A minibinder against a DsbA family protein from Lactobacillus nasalidis

Let's begin with an arginine. It stands on a helix of our target, a DsbA family protein from Lactobacillus nasalidis, and it places a positive charge right beside a stretch of leucine and isoleucine side chains. Next to that helix runs a beta strand rich in phenylalanine.

Here is the target sequence: MFELFLFINPLGLSCYQLEKRIRLLAAELKLEISVNYIPMVTMEAMKADMVKRNWNFNTSINLASYHDASVSAQSFYYAVQIAYGKKKARSFLFKLQESLSDGQRCYSPQLARELLKQLGTDLAEVEAAM

And here is the 70-residue minibinder we start from: SVSGYRGIKRAFIYPDPEEGDKVILLVIFDDGSELRLRFDNYDDAMSAFEAVVRRNVREKKEYELEQALN

The predicted pose of the binder on its target:
């Protein structure tokens, strides 16, 4: 058993898919891998992620919007961690990634609020921690 | 390790602070030795991590078999 620290963009497609790969690897090898997600937003990583997800083919103005969305998601993640602890924050991150995984939906603060409701968290408590 | 097998203690995958569009895989072993590799993206870093972990498991099994035969 060992720890893996992943520094990731919370809206990143690779974050969601990396979790699936890690879980499959751990099951295949009968290992315990403690995964710690640490949100980090960088422009270079965002650009690469947008290309991989085909979000930028005709909307060059969306880089700034994606950055703002990423910062918003990061803020909600940390607020959940402050209000409810690391386990709940991880659940929020995974629900968020799952909701975005098919490309049919873009991040918005409203999506974040919907997911907080599904997790049973008090939205007022989370937003107060922001 | 001294016994011919070194376990993985901790691993990190993070953006390269010097070339921000690159991704670093850092693996720290039980004996304090390190493996540090740079990749173009998270998928490649993750593939390398998977390969390192698979190799480490195989080495553990080989070590355990060697011990059982001696």
């Amino acid at each position: 058993m060992f720890e893996l620290f992943l520094f990731i963009n919370p809206l990143g497609l690779s974050c969601y898919q990396l979790e699936k790969r890690i879980r499959l690897l751990a099951a295949e090898l009968k290992l315990e891998i403690s995964v710690n997600y640490i949100p980090m937003v960088t422009m270079e990583a965002m650009k690469a992620d947008m290309v991989k997800r085909n979000w930028n083919f005709n909307t060059s103005i969306n880089l700034a919007s994606y950055h703002d969305a990423s910062v918003s998601a990061q803020s909600f993640y940390y607020a959940v961690q402050i209000a409810y602890g690391k386990k709940k924050a991880r659940s929020f991150l995974f629900k968020l990634q799952e909701s975005l995984s098919d490309g049919q939906r873009c991040y918005s603060p409203q999506l974040a609020r919907e997911l907080l409701k599904q997790l049973g968290t008090d939205l007022a408590e989370v937003e107060a921690a922001m | 390790s001294v016994s011919g097998y070194r376990g993985i203690k901790r691993a990190f995958i993070y953006p390269d602070p010097e070339e921000g569009d690159k991704v670093i895989l850092l693996v720290i072993f039980d004996d304090g030795s390190e493996l540090r590799l740079r990749f173009d993206n998270y998928d490649d870093a993750m593939s390398a991590f998977e390969a390192v972990v698979r190799r480490n498991v195989r080495e553990k099994k080989e070590y355990e078999l060697e011990q059982a035969l001696n």

Every structure and binding effect I describe is computed, and none is measured in a laboratory.

In the starting model, the binder's first strand lies alongside the target's, with binder Ala11 and Ile13 making backbone hydrogen bonds along target Glu3, Phe5 and Phe7. The binder's helix covers target Leu18, Ile22 and Leu25, and its Asp43, Ser47 and Glu50 surround our arginine, Arg21. A script chooses the mutations, and each goes into the best design so far, which I call the parent.

The Met46→Glu mutant is built from the starting design, and its predicted binding is neither stronger nor weaker. On the binder's helix, methionine rests against target Leu18, Arg21 and Ile22. Glutamate loses Ile22 and forms no salt bridge with Arg21, despite their opposite charges. We keep methionine.

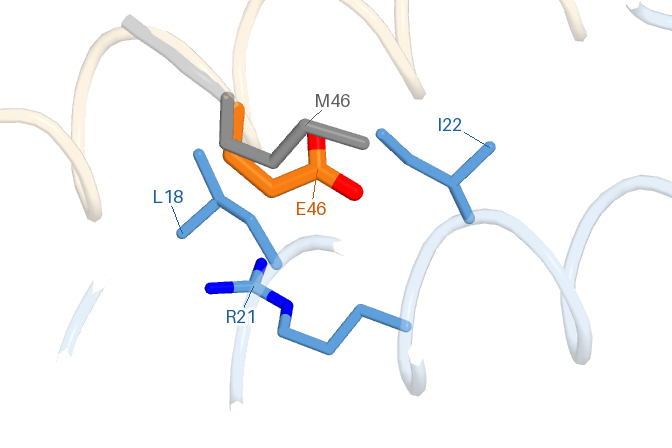
Met46→Glu, with the old side chain in gray, the new one in orange, and target Leu18, Arg21 and Ile22 in blue. In every panel, a dashed line is a polar contact in that particular model; a bond that most other predictions lack is treated as absent in the text.

So here's the deal with Arg10→Tyr: it is predicted to bind about the same. This strand arginine forms a salt bridge with target Glu3 and leans on Phe5, while tyrosine lies against both. The ring's contact may make up for the lost charge pair, or that pair may matter little. Arginine stays.

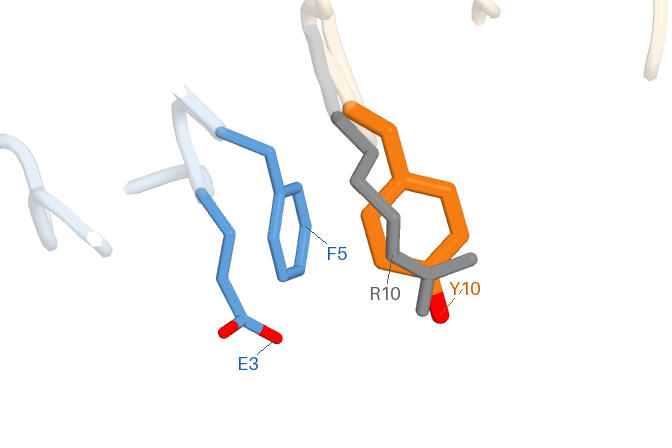
Arg10→Tyr beside target Glu3 and Phe5.

The Asn41→Ser mutant, set against the parent, is a stronger binder in the prediction. Asparagine, in the loop just before the binder's helix, has no steady target contact, and serine only grazes target Lys52. Next door, binder Tyr42 trades target Leu18 for Leu13. Serine often caps the start of a helix and might adjust how this one sits, but asparagine can cap too, so the cause is uncertain. This mutant becomes the parent.

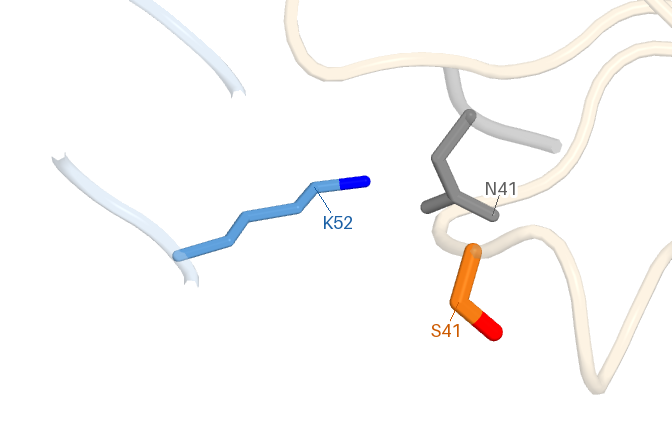
Asn41→Ser near target Lys52.

Consider Ser47→Thr, which tends to leave predicted binding alone. Both side chains offer a hydroxyl from the binder's helix, and both hydrogen-bond to target Arg21. The extra methyl group finds no new partner, and we stay with serine.

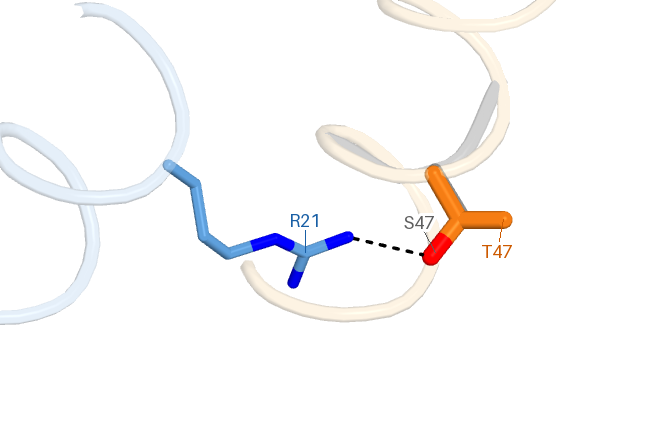
Ser47→Thr beside target Arg21.

The Asp40→Asn mutant, made from the same parent, is computed to bind neither more nor less tightly. Neither residue makes steady contact with the target from this binder loop, which probably explains why the charge can go unmissed. The parent stands.

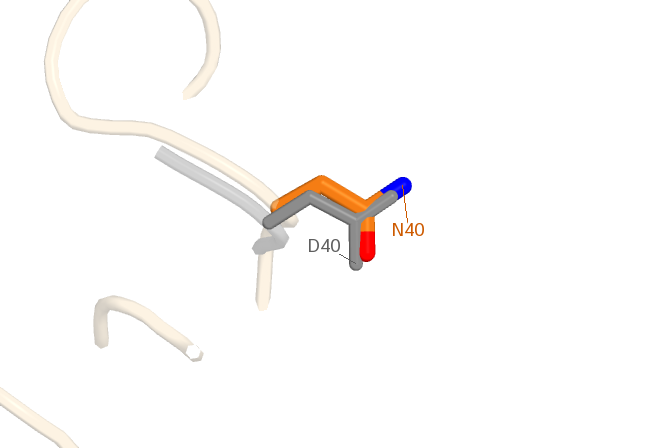
Asp40→Asn, with no target residue close enough to be drawn.

Here's the story with Ser47→Ala: modelled binding is about the same. Alanine gives up the hydrogen bond to target Arg21 and hardly reaches it. Among the shifts elsewhere, binder Lys9 gains a backbone hydrogen bond to target Glu3. Serine stays, though with threonine and alanine both matching it, its hydroxyl looks dispensable.

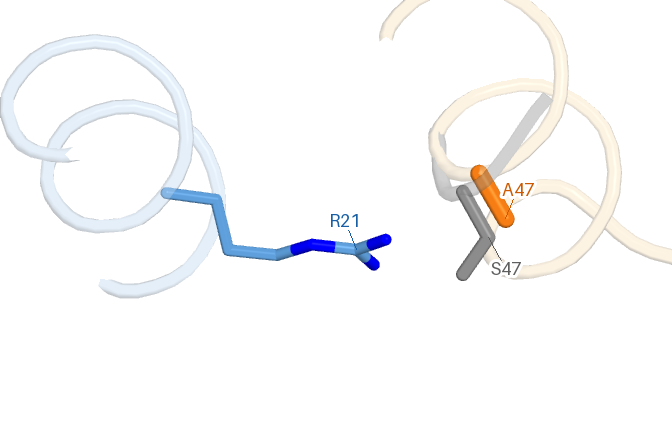
Ser47→Ala next to target Arg21.

The Ala11→Arg mutant, compared with the parent, is a weaker predicted binder. Alanine sits in the middle of the paired strand, its backbone bonded to target Glu3 and Phe5. Arginine keeps the Phe5 link but loses the one to Glu3. It also settles against target Phe2, while binder Ile8 and Phe49 lose their hold on that ring. My inference is that the long side chain crowds a closely fitted spot. We keep alanine.

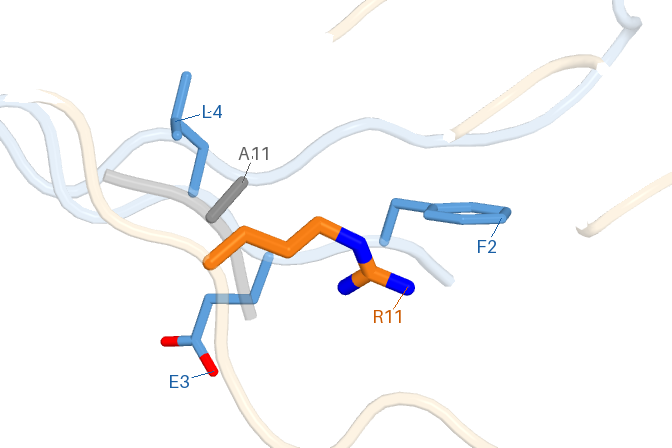
Ala11→Arg with target Phe2, Glu3 and Leu4.

Take Asp21→Ser in the binder, which is expected to leave binding much as it is. This loop aspartate just brushes target Ala48, whereas serine makes a backbone hydrogen bond to target Lys52. A bond at the rim has to compete with water, which may be why it adds so little. It is not carried forward.

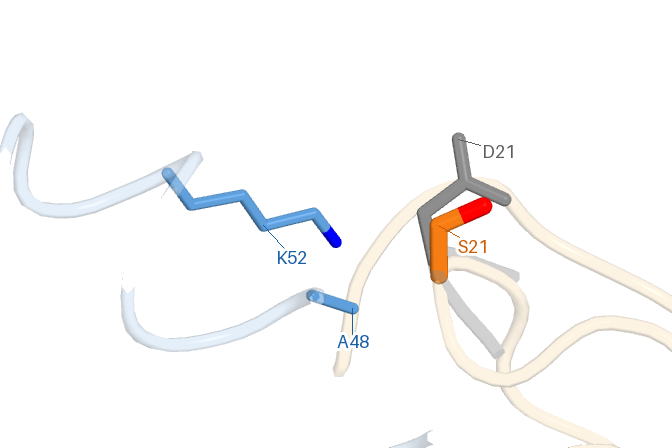
Binder Asp21→Ser near target Ala48 and Lys52.

The Phe12→Leu mutant is built from the parent and comes out neither stronger nor weaker in predicted binding. From the binder's strand, phenylalanine lies against target Phe5, and leucine reaches both Phe5 and Phe7. An aliphatic side chain can apparently stand in for the ring. The parent is unchanged.

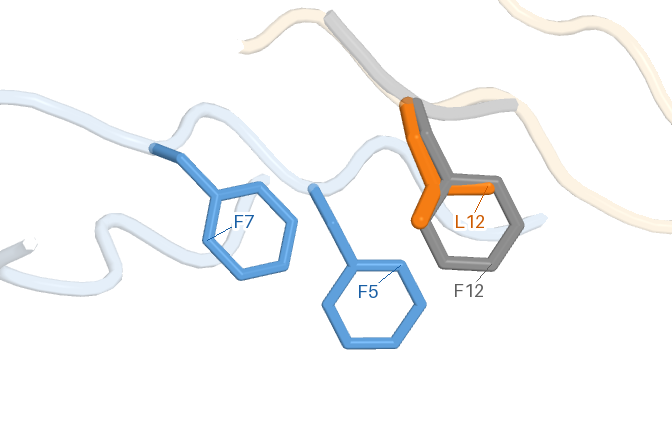
Phe12→Leu against target Phe5 and Phe7.

So what about Val53→Trp? It is predicted to bind about the same. Valine, on the binder's helix, touches target Phe2 and Leu25, and tryptophan extends that reach to Leu29 and Leu31. There seems to be room for a large ring on this hydrophobic patch, yet the wider contact brings no computed benefit. Valine stays.

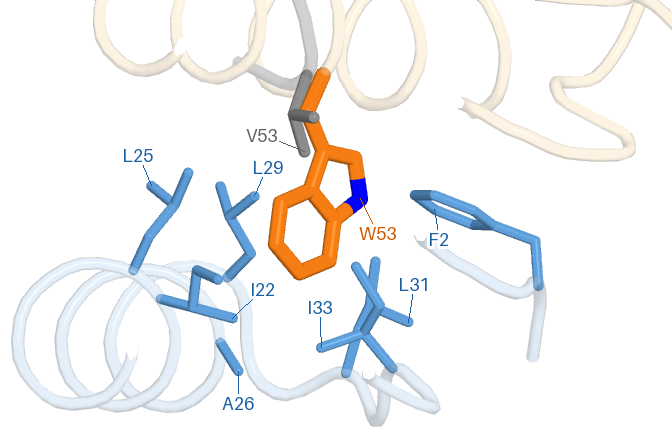
Val53→Trp among target residues including Phe2, Leu25, Leu29 and Leu31.

The Ile13→Ser mutant, set beside the parent, is an equivalent binder in the model. Serine loses isoleucine's hydrophobic contacts with target Leu4 and Leu6 but preserves the backbone hydrogen bonds to Phe5 and Phe7. That suggests the pairing at this strand position holds without much help from the side chain. We keep isoleucine.

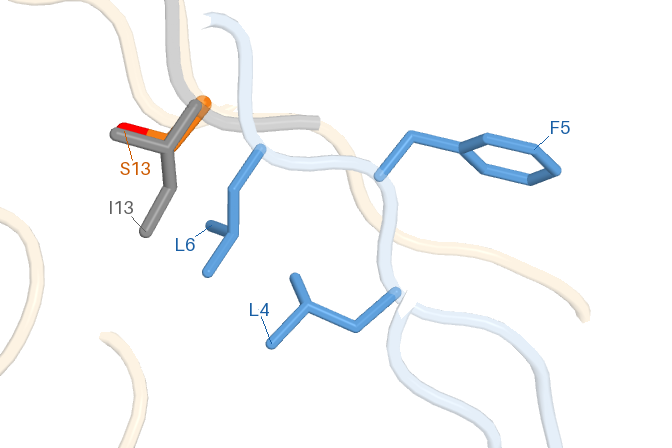
Ile13→Ser alongside target Leu4, Phe5 and Leu6.

Consider Phe12→Trp, which tends to worsen predicted binding. Tryptophan rests on target Phe5 just as phenylalanine does, so the local contacts don't explain the loss. Farther off, binder Tyr42 leaves target Leu13 for target Ile8 and Leu18. Since leucine is tolerated at position 12, perhaps the bulkier ring changes how the binder seats itself. Phenylalanine stays.

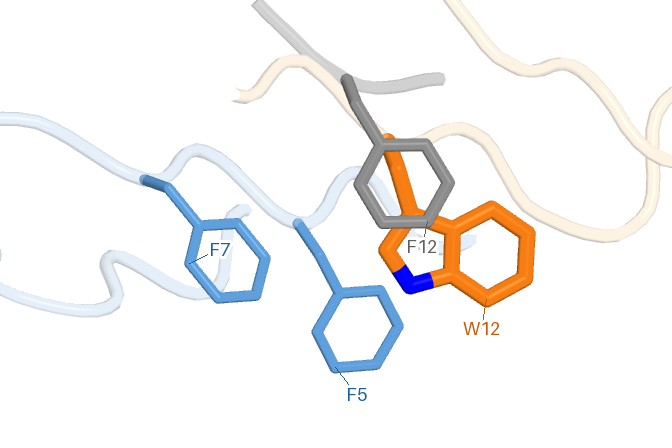
Phe12→Trp against target Phe5 and Phe7.

The Met46→Ile mutant comes from the same parent, and its computed binding is no stronger and no weaker. Isoleucine holds on to target Arg21 and Ile22 but lets go of Leu18, while binder Phe49 picks up target Ile33. Together with the glutamate result, this makes position 46 look forgiving. We continue with methionine.

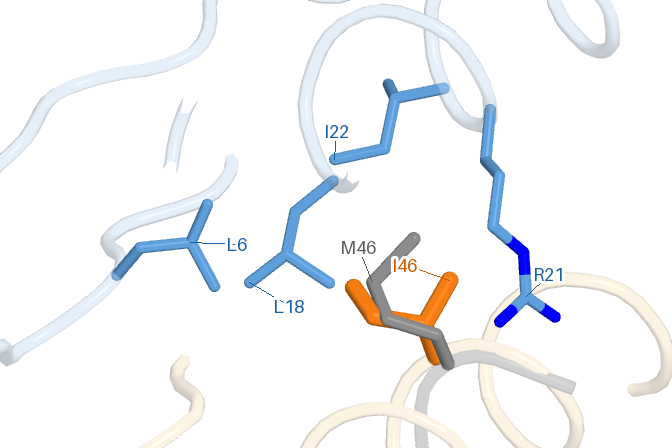
Met46→Ile with target Leu6, Leu18, Arg21 and Ile22.

Here's the deal with Ile8→Ala in the binder: it is expected to bind about as well. Even the small alanine reaches target Phe2 from this loop. Other contacts shift both ways, with binder Lys9 gaining a backbone bond to target Glu3 and binder Val57 losing target Leu31. Isoleucine's bulk seems optional, but the parent stands.

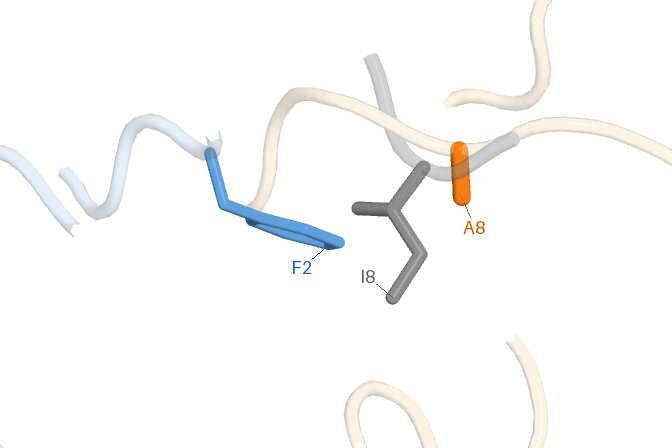
Binder Ile8→Ala beside target Phe2.

The Ile13→Trp mutant, set against the parent, is predicted to be a weaker binder. The backbone bonds to target Phe5 and Phe7 survive, and the side chain keeps Leu6 while exchanging Leu4 for Leu18 on the target's helix. Binder Tyr42 again moves off target Leu13. Because little serine is tolerated here, I suspect too much bulk between the target's strand and helix. Isoleucine stays.

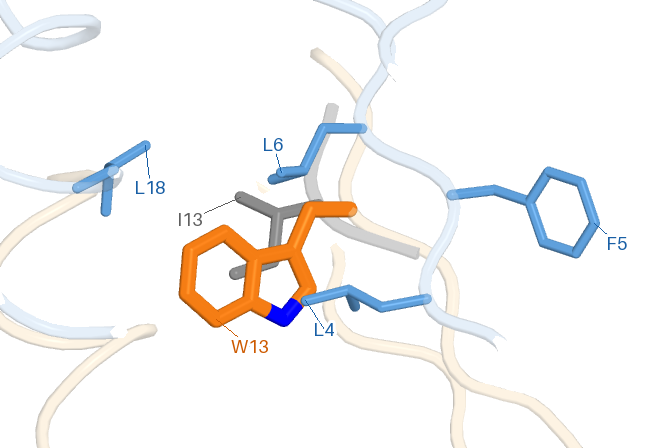
Ile13→Trp among target Leu4, Phe5, Leu6 and Leu18.

Now take Lys9→Val, which tends to improve predicted binding. Lysine, at the start of the binder's strand, only skims target Phe2 and Glu3. Valine makes a backbone hydrogen bond with Glu3, extending the pairing. Elsewhere, binder Tyr42 regains target Leu18, and binder Ile13 loses target Leu4.

Valine's branched side chain favors strand geometry, so it may steady this end of the strand. Remember, though, that the same bond appears with lysine in mutants that do not improve, so the bond alone is unlikely to be the explanation. This mutant becomes the parent, carrying both Val9 and Ser41.

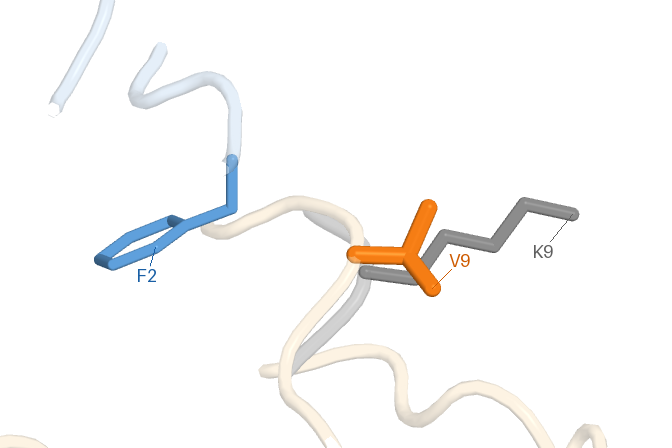
Lys9→Val near target Phe2.

The Arg10→His mutant is built from this new parent, and it is modelled as neither stronger nor weaker. In this parent, arginine lies against target Phe5 without its original salt bridge to Glu3. Histidine makes only glancing contact with either, so, as with tyrosine, little seems to depend on this side chain. We keep arginine.

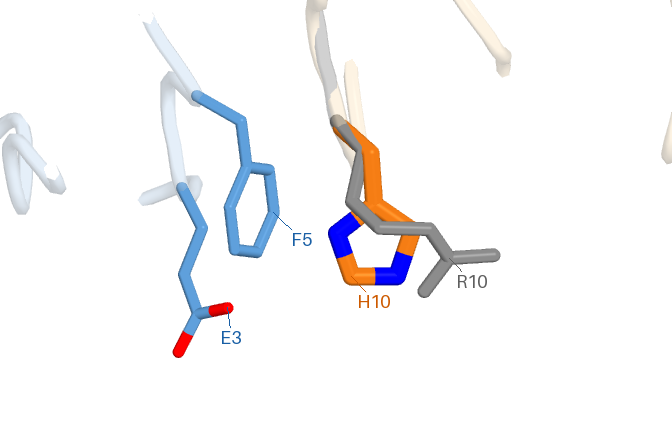
Arg10→His beside target Glu3 and Phe5.

Here's how it goes with Asp43→Glu: predicted binding is about the same. From the first turn of the binder's helix, either acid forms a salt bridge with target Arg21. The flexible partners presumably absorb the extra length. Aspartate stays.

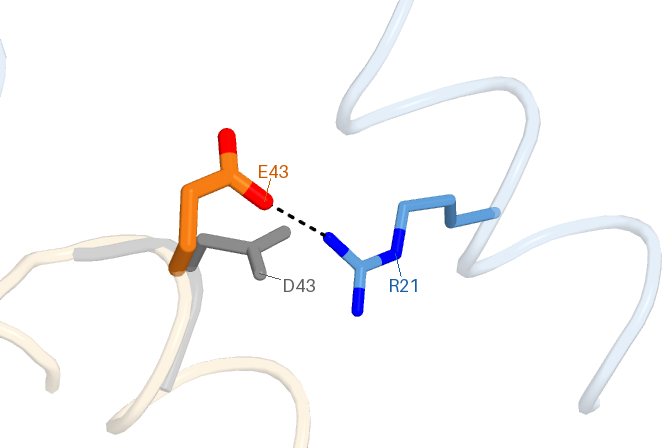
Asp43→Glu facing target Arg21.

The Asp43→Trp mutant, weighed against the parent, is an equivalent binder by computation. The salt bridge disappears, and the ring instead spreads over target Leu13, Gln17, Leu18 and Arg21. The added surface may repay the lost charge pair, though we can't separate those effects. The parent stands.

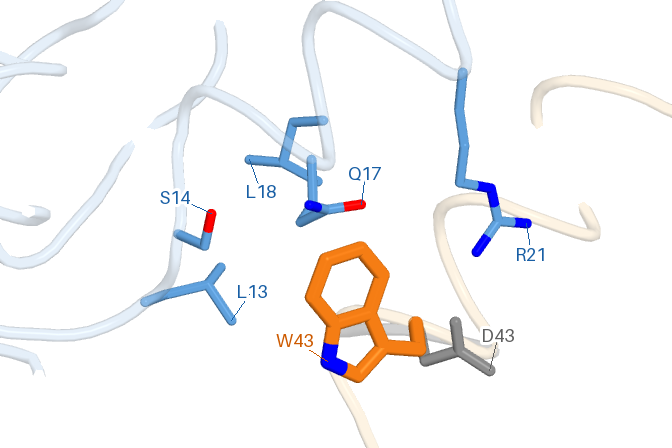
Asp43→Trp with target Leu13, Ser14, Gln17, Leu18 and Arg21.

That leaves the design with Lys9→Val and Asn41→Ser as the best overall. It is predicted to bind far better than the starting design, and its interface is modelled with confidence.

Here is its sequence: SVSGYRGIVRAFIYPDPEEGDKVILLVIFDDGSELRLRFDSYDDAMSAFEAVVRRNVREKKEYELEQALN

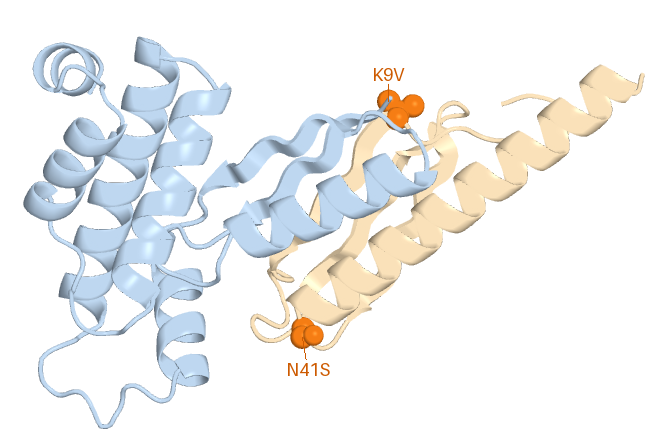
The whole final complex, with the target in pale blue, the binder in pale orange, and the side chains that differ from the start as orange spheres.

So what does this target want from a binder? The predictions favor a strand that pairs with target Glu3, Phe5 and Phe7 through the backbone of binder positions 9, 11 and 13. They prefer valine to lysine at 9 and small alanine to arginine at 11, and they accept phenylalanine or leucine at 12 and isoleucine or serine at 13. Just ahead of the helix they prefer serine to asparagine at 41, even though it scarcely meets the target.

Along the binder's helix, the favored model lays Tyr42, Met46, Phe49, Val53 and Val57 over the target's hydrophobic surface. Binder Asp43 and Glu50 pair with target Arg21, and binder Arg54 pairs with target Glu28. The helix positions that are tested, 43, 46, 47 and 53, all accept other side chains, and none gains in predicted binding from extra bulk.

What the predictions warn against is enlarging the middle of the strand, with arginine at 11 or tryptophan at 12 or 13. They favor keeping those side chains compact enough for the two backbones to lie comfortably together.